Interviewer: The target is a bacterial PEP-CTERM protein-sorting domain-containing protein: MNRKQVLSTLSGLLLSFVSHATIIDFNELANGEIVNGQYQLSHGVSIDATNLRLGQNNLAVAFDTSLINTQDPDLESPFSNINQPSLGIANPGNVLIIHENPNSCNDFICSNPDDEGRRPAGYFTINFSSAVLLESIDFFDIELAENGYTPQNAIHLFDAQNNEIFPADFYTPHTGGDNTWDRLNFDVAEVSSLRIHLNGSGAIDNIKFSVPEPGSIALFGLAVFGLVARRLK

The starting minibinder is: NVPAIHALLMQKTQEYLEVFRAAGLDPDNKDDSVDDMPPEQEGDKRQLKAMEVETRQIFHELQRARAAARAAQ

In silico complex, binder last:
């Protein structure tokens, strides 16, 4: 391996070590599965929901959009992106909802998953075990009447000290209502948790984030790169 | 700028909700849909759909402006 090949190879390795994008898409879960700690060991993510309607359970639940004749036809695939048409038609599989039917559940699964339609419905809480670059989240079945750009549809990002990052910058998008989706790009570093308020029916999916590599691996890579670069001089 | 676009978005959303209610729809009822409005309300439906398009465009303009402001920090 000549000096130019070594340098090119090491440069590629350094780029590989910077960060890795991860997507939680819920597609390995069962329809109606209660979502909480399933991603904690694999992704460093825990998820819960609060339902603000009195008498409801506080459950985040996977909803299989590929099923037909469900409790919520507005959440059945496919979904159109009228705001960003180049992102195309979505068939997301499972999405995450704030569950409405408290008596249909055991400890693990709900037999008739249906999203909370009360205005306000509630919020998801997503916790990262270490700070991440939050990249994007997909939103489904949200109409303008639910998007008053108020606290009831705000999105809050928090750092490791529980300080809000870019307060009042993020709100759920109007996707276009029934069978529509949209992507909200955050691109915010140092996020340790977030809260996503829904002011009515709706779902989220494809939580995309990057976990920074430990500083020692990045520093080791830069040191090796510097040593090789000095040799090739 | 970001504060001006945000204020416009809030204004247009409130105007929409006023027209939505005036058309007999309840913004707190998830079953009330502009697309299901009866033929005798076609004028109201057209107005609401046009306001939806405008408001979504302003939302996306705001998202781009905020993203640019964050990148400059």
């Amino acid at each position: 391996m000549n000096r130019k090949q070594v340098l090119s190879t090491l440069s590629g390795l350094l780029l590989s070590f910077v960060s890795h994008a991860t997507i939680i898409d819920f597609n390995e879960l069962a329809n109606g599965e209660i979502v909480n700690g399933q991603y904690q060991l694999s992704h460093g993510v825990s998820i819960d929901a609060t339902n603000l309607r009195l008498g409801q359970n506080n459950l985040a639940v996977a909803f299989d959009t590929s099923l037909i004749n469900t409790q919520d036809p507005d959440l059945e695939s496919p979904f159109s992106n009228i705001n960003q048409p180049s992102l195309g038609i979505a068939n997301p599989g499972n999405v995450l909802i704030i569950h409405e039917n408290p008596n249909s559940c055991n400890d693990f699964i709900c037999s008739n998953p249906d999203d909370e339609g009360r205005r306000p419905a509630g919020y998801f809480t997503i916790n990262f075990s270490s700070a991440v670059l939050l990249e994007s989240i997909d939103f489904f079945d949200i109409e303008l009447a639910e998007n008053g750009y108020t606290p009831q549809n705000a999105i809050h990002l928090f750092d490791a000290q529980n300080n809000e990052i870019f307060p009042a910058d993020f709100y759920t998008p109007h996707t276009g209502g029934d069978n529509t989706w949209d992507r909200l790009n955050f691109d915010v570093a140092e996020v340790s948790s977030l809260r996503i308020h829904l002011n009515g029916s709706g779902a989220i999916d494809n939580i995309k984030f990057s976990v920074p590599e430990p500083g020692s691996i990045a520093l080791f890579g830069l040191a090796v790169f510097g040593l090789v670069a000095r040799r090739l001089k | 700028n970001v504060p001006a676009i945000h204020a416009l978005l809030m204004q247009k959303t409130q105007e929409y909700l006023e027209v939505f209610r005036a058309a007999g729809l309840d913004p707190d009822n998830k079953d009330d849909s502009v697309d299901d409005m009866p033929p005798e309300q076609e004028g109201d439906k057209r107005q609401l759909k046009a306001m939806e398009v405008e408001t979504r465009q302003i939302f996306h303009e705001l998202q781009r402006a905020r993203a640019a402001a964050r990148a400059a920090q």

Designer: All structures and binding changes here are computational predictions, not observations.

Interviewer: The first design swaps binder Phe20 to Tyr and Asp26 to Glu. Phe20, in helix 1, rests on target Ala145, while loop residue Asp26 grazes target Arg119. Is stronger binding predicted?

Designer: No, it appears comparable. Both contacts persist, suggesting room for the added hydroxyl and longer acid. Only improvements carry forward, so the start remains the best design so far.

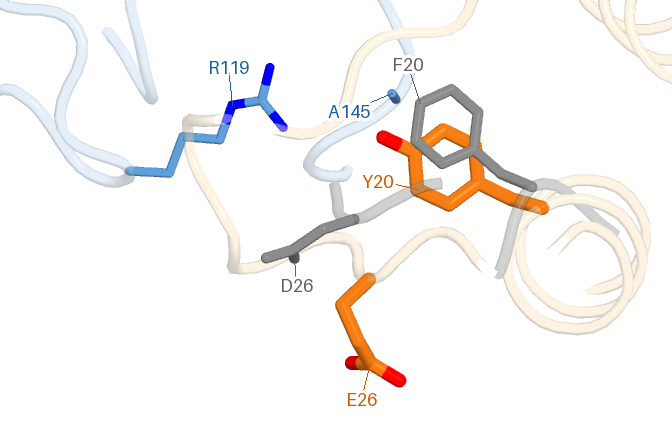
Phe20 to Tyr and Asp26 to Glu, with old side chains gray, new ones orange, and target Arg119 and Ala145 blue. Here and below, any dashes link polar atoms that lie close in one sampled model; the text counts only contacts that most of the models share.

Interviewer: In the binder's loops, Lys30 lies against target Gly117 and Gln73 brushes target Phe166. True or false: Lys30 to Thr with Gln73 to Phe weakens binding.

Designer: True, as modelled. Both new residues keep those contacts, which leaves the decline unexplained.

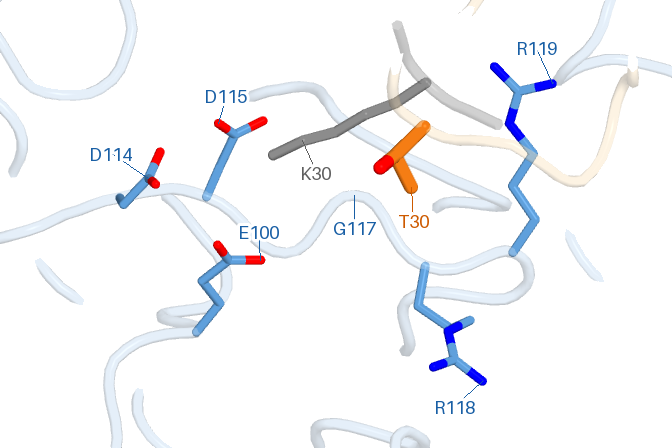
Lys30 to Thr, near target Gly117, Arg118 and Arg119.

Interviewer: How would you categorise binder Phe20 to Asn, replacing the ring on target Ala145?

Designer: Predicted to reduce affinity. Asn20 makes no lasting contact, and binder Gln63 leaves target Leu184. A small polar group probably cannot cover the alanine as Phe or Tyr does.

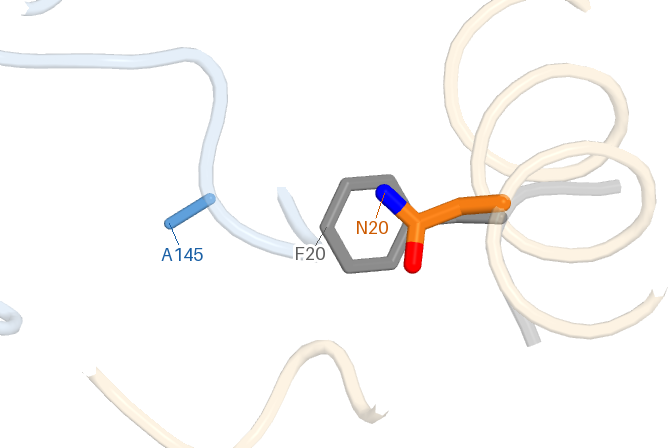
Phe20 to Asn, beside target Ala145.

Interviewer: Binder Tyr16, in helix 1, leans on target Leu144. Does Tyr16 to Leu strengthen predicted binding?

Designer: No, it comes out far weaker. There is no reliable bound arrangement to inspect, but the broad ring may provide a fit that leucine cannot.

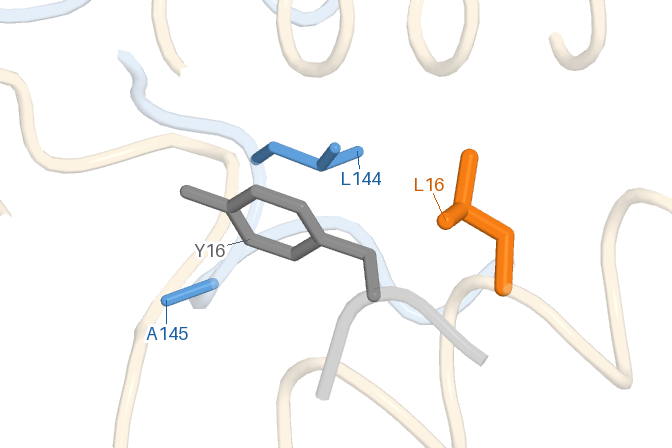
Tyr16 to Leu, overlaid on the earlier design's pose, with target Leu144 and Ala145.

Interviewer: Binder Met10, in helix 1, skims target Tyr149, and Thr55, in helix 2, meets target Leu144. True or false: Met10 to Val with Thr55 to Ile weakens binding.

Designer: False, predicted binding strengthens, and both swaps carry forward. Val10 has no consistent partner, while Ile55 stays on Leu144. Isoleucine plausibly suits that greasy neighbour better than threonine, though neither swap can be credited alone.

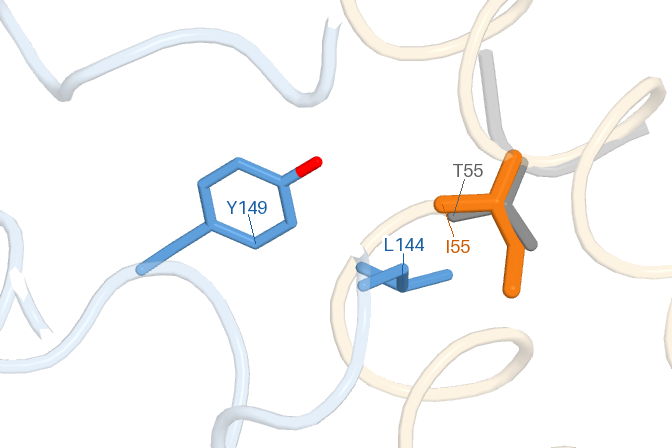
Thr55 to Ile, with target Leu144 and Tyr149.

Interviewer: Categorise binder Arg21 to Pro with Glu52 to Asp. Arg21 has no regular target contact, while Glu52, in helix 2, touches target Leu144 and His174.

Designer: Affinity-reducing, in the prediction. Pro21 has no partner either, and Asp52 only just reaches Leu144. The shorter acid may cost packing, or proline may disturb helix 1.

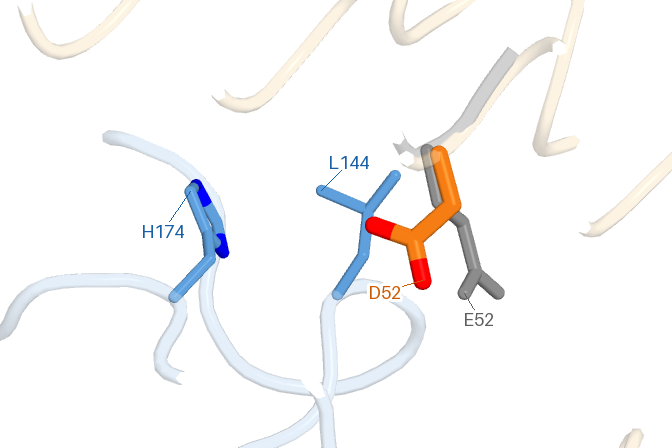
Glu52 to Asp, with target Leu144 and His174.

Interviewer: Binder His60, in helix 2, sits against target Asn83 and Gln84 and hydrogen-bonds to Asp182. Is His60 to Ser expected to bind more strongly?

Designer: No, it is expected to bind more weakly. Ser60 loses these contacts, probably because it is too short to span the gap.

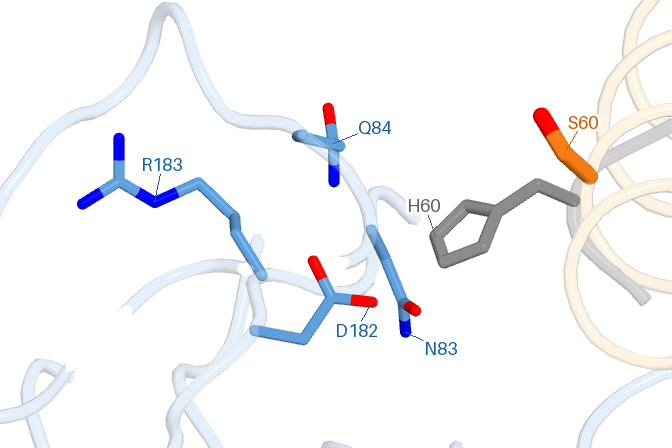
His60 to Ser, with target Asn83, Gln84 and Asp182.

Interviewer: Binder Arg56, in helix 2, contacts target Ile82, His174 and Gly176 and hydrogen-bonds to Asn83. Binder Gln73 grazes target Phe166. True or false: Arg56 to Lys with Gln73 to Phe weakens binding.

Designer: True, by prediction. Lys56 touches Asn83 and His174 but bonds to target Thr175's backbone instead. Phe73 settles on Phe166, and binder Lys49 bonds to Gly176's backbone. Either swap could be responsible.

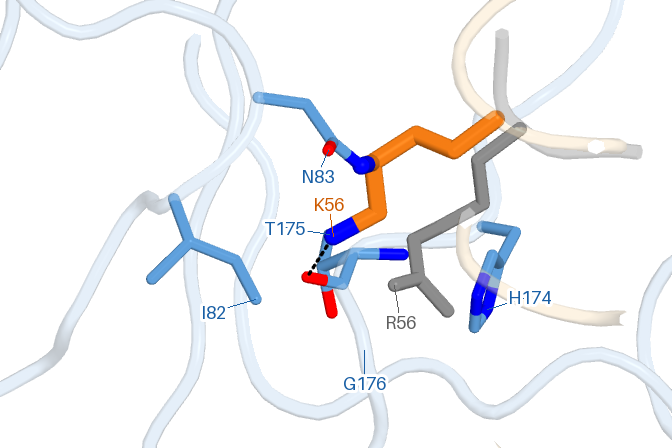
Arg56 to Lys, with target Asn83, His174 and Thr175.

Interviewer: Binder loop residue Asp32 makes a backbone hydrogen bond with target Arg119. Where does Asp32 to Gln fall?

Designer: It lowers computed affinity. Gln32 loses that bond and merely brushes target Glu143. Binder Lys30 leaves target Arg118, although binder Thr13 gains target Gly148. Aspartate may help shape the loop beside those arginines.

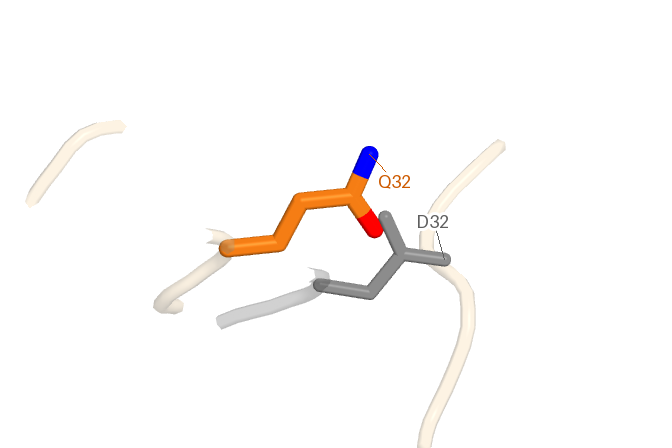
Asp32 to Gln, with no target residue close enough to show.

Interviewer: Binder Gln63, in helix 2, rests against target Leu184. Does Gln63 to Met improve predicted binding?

Designer: Yes, and this becomes the best design so far. Met63 keeps the same partner, so the likely gain is a nonpolar side chain replacing an amide against that strand's leucine.

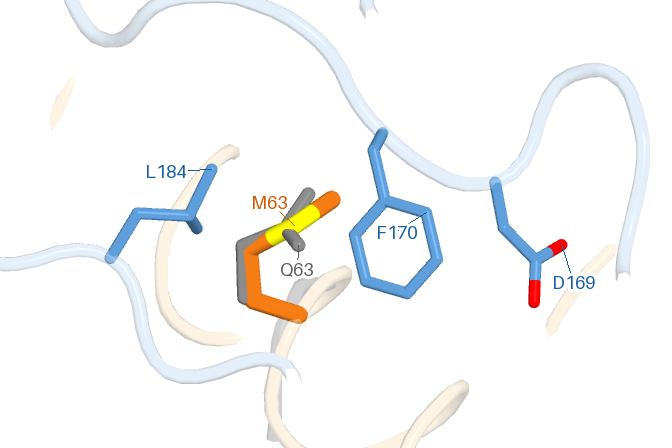
Gln63 to Met, with target Phe170 and Leu184.

Interviewer: Binder Arg56 now touches target Ile82 and His174 and bonds to Asn83. True or false: Arg56 to Thr weakens binding.

Designer: True, modelled binding drops. Thr56 only touches Asn83, without the hydrogen bond. Its branched shape may position the hydroxyl poorly.

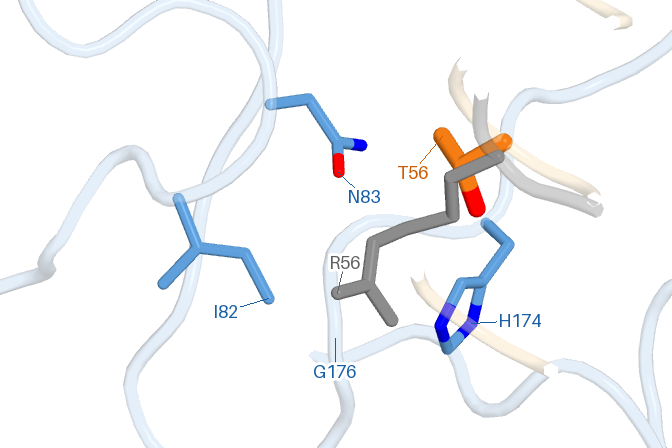
Arg56 to Thr, with target Ile82, Asn83 and His174.

Interviewer: Categorise binder Phe20 to Met with Phe59 to Met. Phe20 covers target Ala145, and Phe59, in helix 2, meets target Tyr149 and Pro173.

Designer: A large predicted affinity loss. Met20 hardly reaches Ala145, while Met59 keeps its partners and adds target His174. Among other shifts, binder Met63 leaves target Leu184. Flexible chains may support the interface less well than rings, at either position.

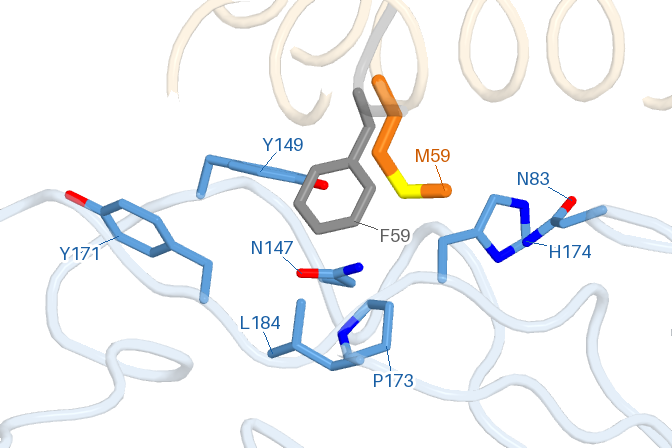
Phe59 to Met, with target Tyr149, Pro173 and His174.

Interviewer: Take binder Phe59 to Trp, at that same patch, with Arg66 to Glu. Arg66, in helix 2, forms a salt bridge with target Asp169 and bonds to the backbones of Ala168 and Asp169. Is tighter binding predicted?

Designer: No, it appears weaker. Trp59 keeps the patch and adds target Leu184, but Glu66 loses those bonds and puts negative charge beside Asp169. Repulsion is a plausible cause, though tryptophan's bulk could contribute.

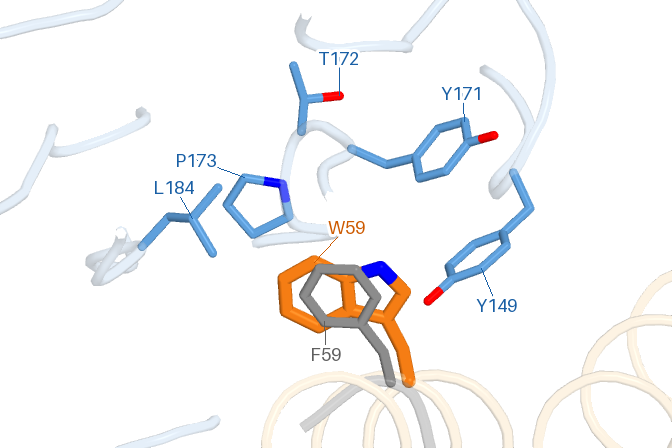
Phe59 to Trp, with target Tyr149, Pro173 and Leu184.

Interviewer: Binder loop residue Asn29 has a backbone bond with target Arg119, and binder Arg56 still meets target Ile82, Asn83 and His174. True or false: Asn29 to Asp with Arg56 to Val weakens binding.

Designer: True, as computed. Asp29 keeps its bond, while Val56 touches Asn83 and His174 without hydrogen bonding. Binder His60 leaves Asn83, though binder Lys49 bonds to target Gly176. Poorer engagement of Asn83 may matter, but the swaps are not separated.

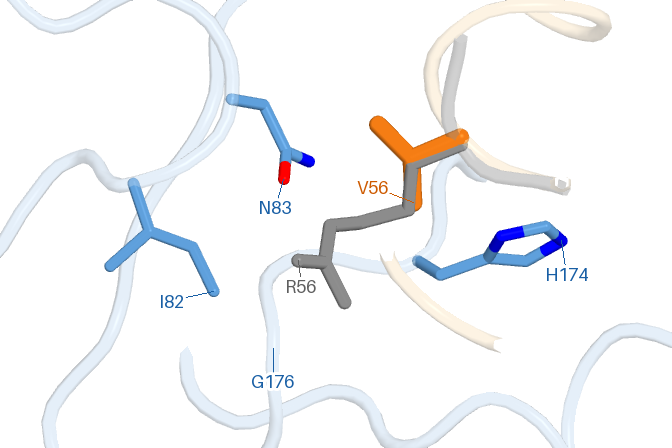
Arg56 to Val, with target Ile82, Asn83 and His174.

Interviewer: Categorise binder Lys30 to Ile with Glu52 to Lys. Lys30 lies along target Gly117 and Arg118, and Glu52 along target Leu144 and His174.

Designer: Sharply affinity-reducing, by prediction. No dependable placement emerges, so contacts cannot tell us whether the greasy loop residue or the charge reversal matters more.

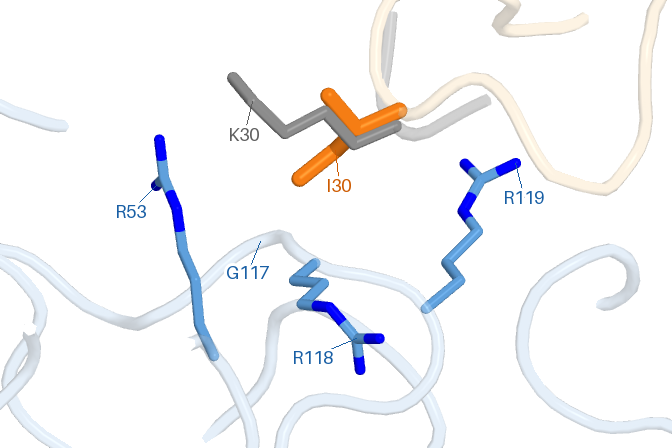
Lys30 to Ile, overlaid on the earlier design's pose, with target Gly117 and Arg118.

Interviewer: Binder Arg56 bonds to target Asn83, and Arg66 to target Ala168 and Asp169. Does Arg56 to Thr with Arg66 to Pro strengthen predicted binding?

Designer: No, it appears far weaker. Thr56 touches Asn83 and bonds to target His174, while Pro66 loses contact. New bonds from binder His6 to target Ala168 and Tyr171 do not compensate. Proline removes the salt bridge and probably distorts helix 2, compounding an already unfavorable threonine.

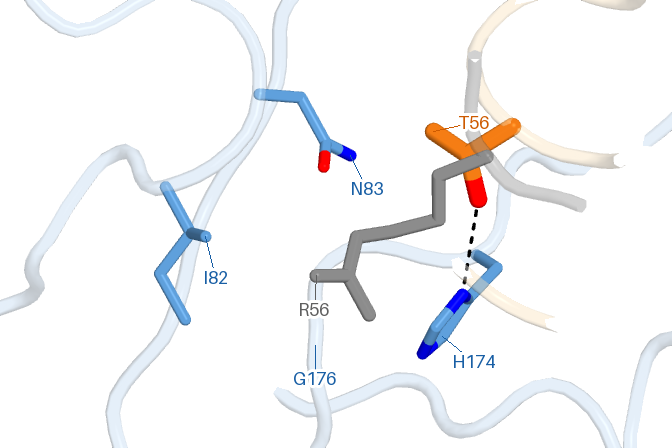
Arg56 to Thr, with target Asn83, His174 and Gly176.

Interviewer: True or false: binder Arg56 to Ser, replacing the arginine against target Ile82, Asn83 and His174, weakens binding.

Designer: False, predicted binding improves, and the swap is kept. Ser56 touches and hydrogen-bonds to Asn83. Binder Tyr16 and Leu17 gain target Ala145, and binder Lys49 bonds to target Gly176, although binder Glu52 and His60 lose some packing. Serine may let the helices settle while preserving the Asn83 bond that Lys, Thr and Val lack.

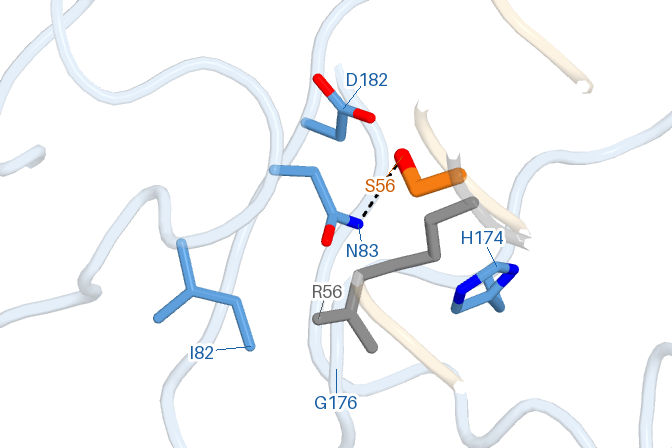
Arg56 to Ser, with target Asn83, His174 and Asp182.

Interviewer: Binder Ile55 nestles against target Leu144 and His174. How would you categorise Ile55 to Leu?

Designer: Strongly affinity-reducing, as modelled. Leu55 retains only Leu144, and binder Tyr16 and Leu17 lose target Ala145. Moving the branch point probably spoils a fit that both helices depend on.

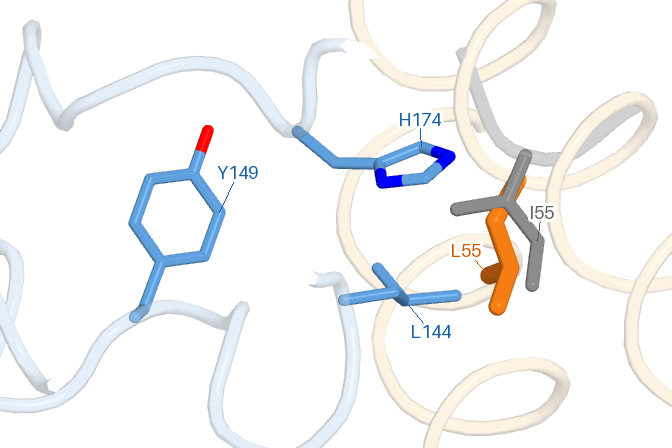
Ile55 to Leu, with target Leu144, Tyr149 and His174.

Interviewer: Which design ranks best overall?

Designer: The one combining Met10 to Val, Thr55 to Ile, Arg56 to Ser and Gln63 to Met, predicted to bind far better than the start: NVPAIHALLVQKTQEYLEVFRAAGLDPDNKDDSVDDMPPEQEGDKRQLKAMEVEISQIFHELMRARAAARAAQ

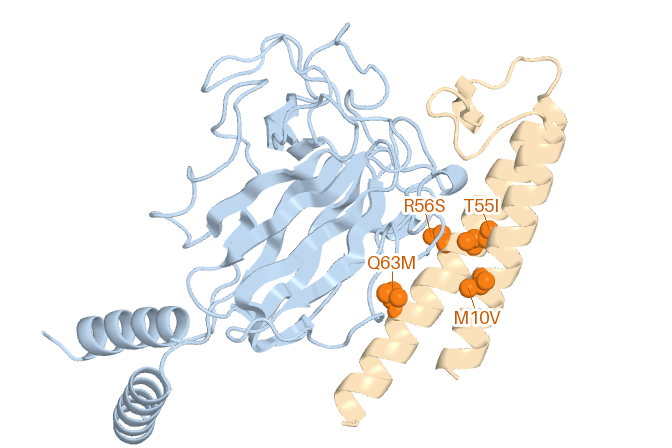
The final complex, with the target pale blue, the binder pale orange and the changed side chains as orange spheres.

Interviewer: What does this target want from a binder?

Designer: The predictions favor closely fitted nonpolar side chains: aromatic rings at binder positions 16 and 20 and isoleucine at 55 around target Leu144 and Ala145, phenylalanine at 59 against target Tyr149 and Pro173, and methionine at 63 on target Leu184.

Around these, they favor binder Ser56 bonding to target Asn83, His60 reaching target Asp182, and Arg66 pairing with target Asp169. They also favor keeping binder Glu52, along with Lys30 and Asp32 beside the target's Gly117 to Arg119 loop. Positions 30, 52, 59 and 66 are less certain, since they change only in paired swaps.

They disfavor removing the rings, shortening His60, putting an acid beside target Asp169, or placing proline in the helices. Similar side chains are not interchangeable here: the predictions prefer Ile to Leu at 55, and Ser to Thr at 56.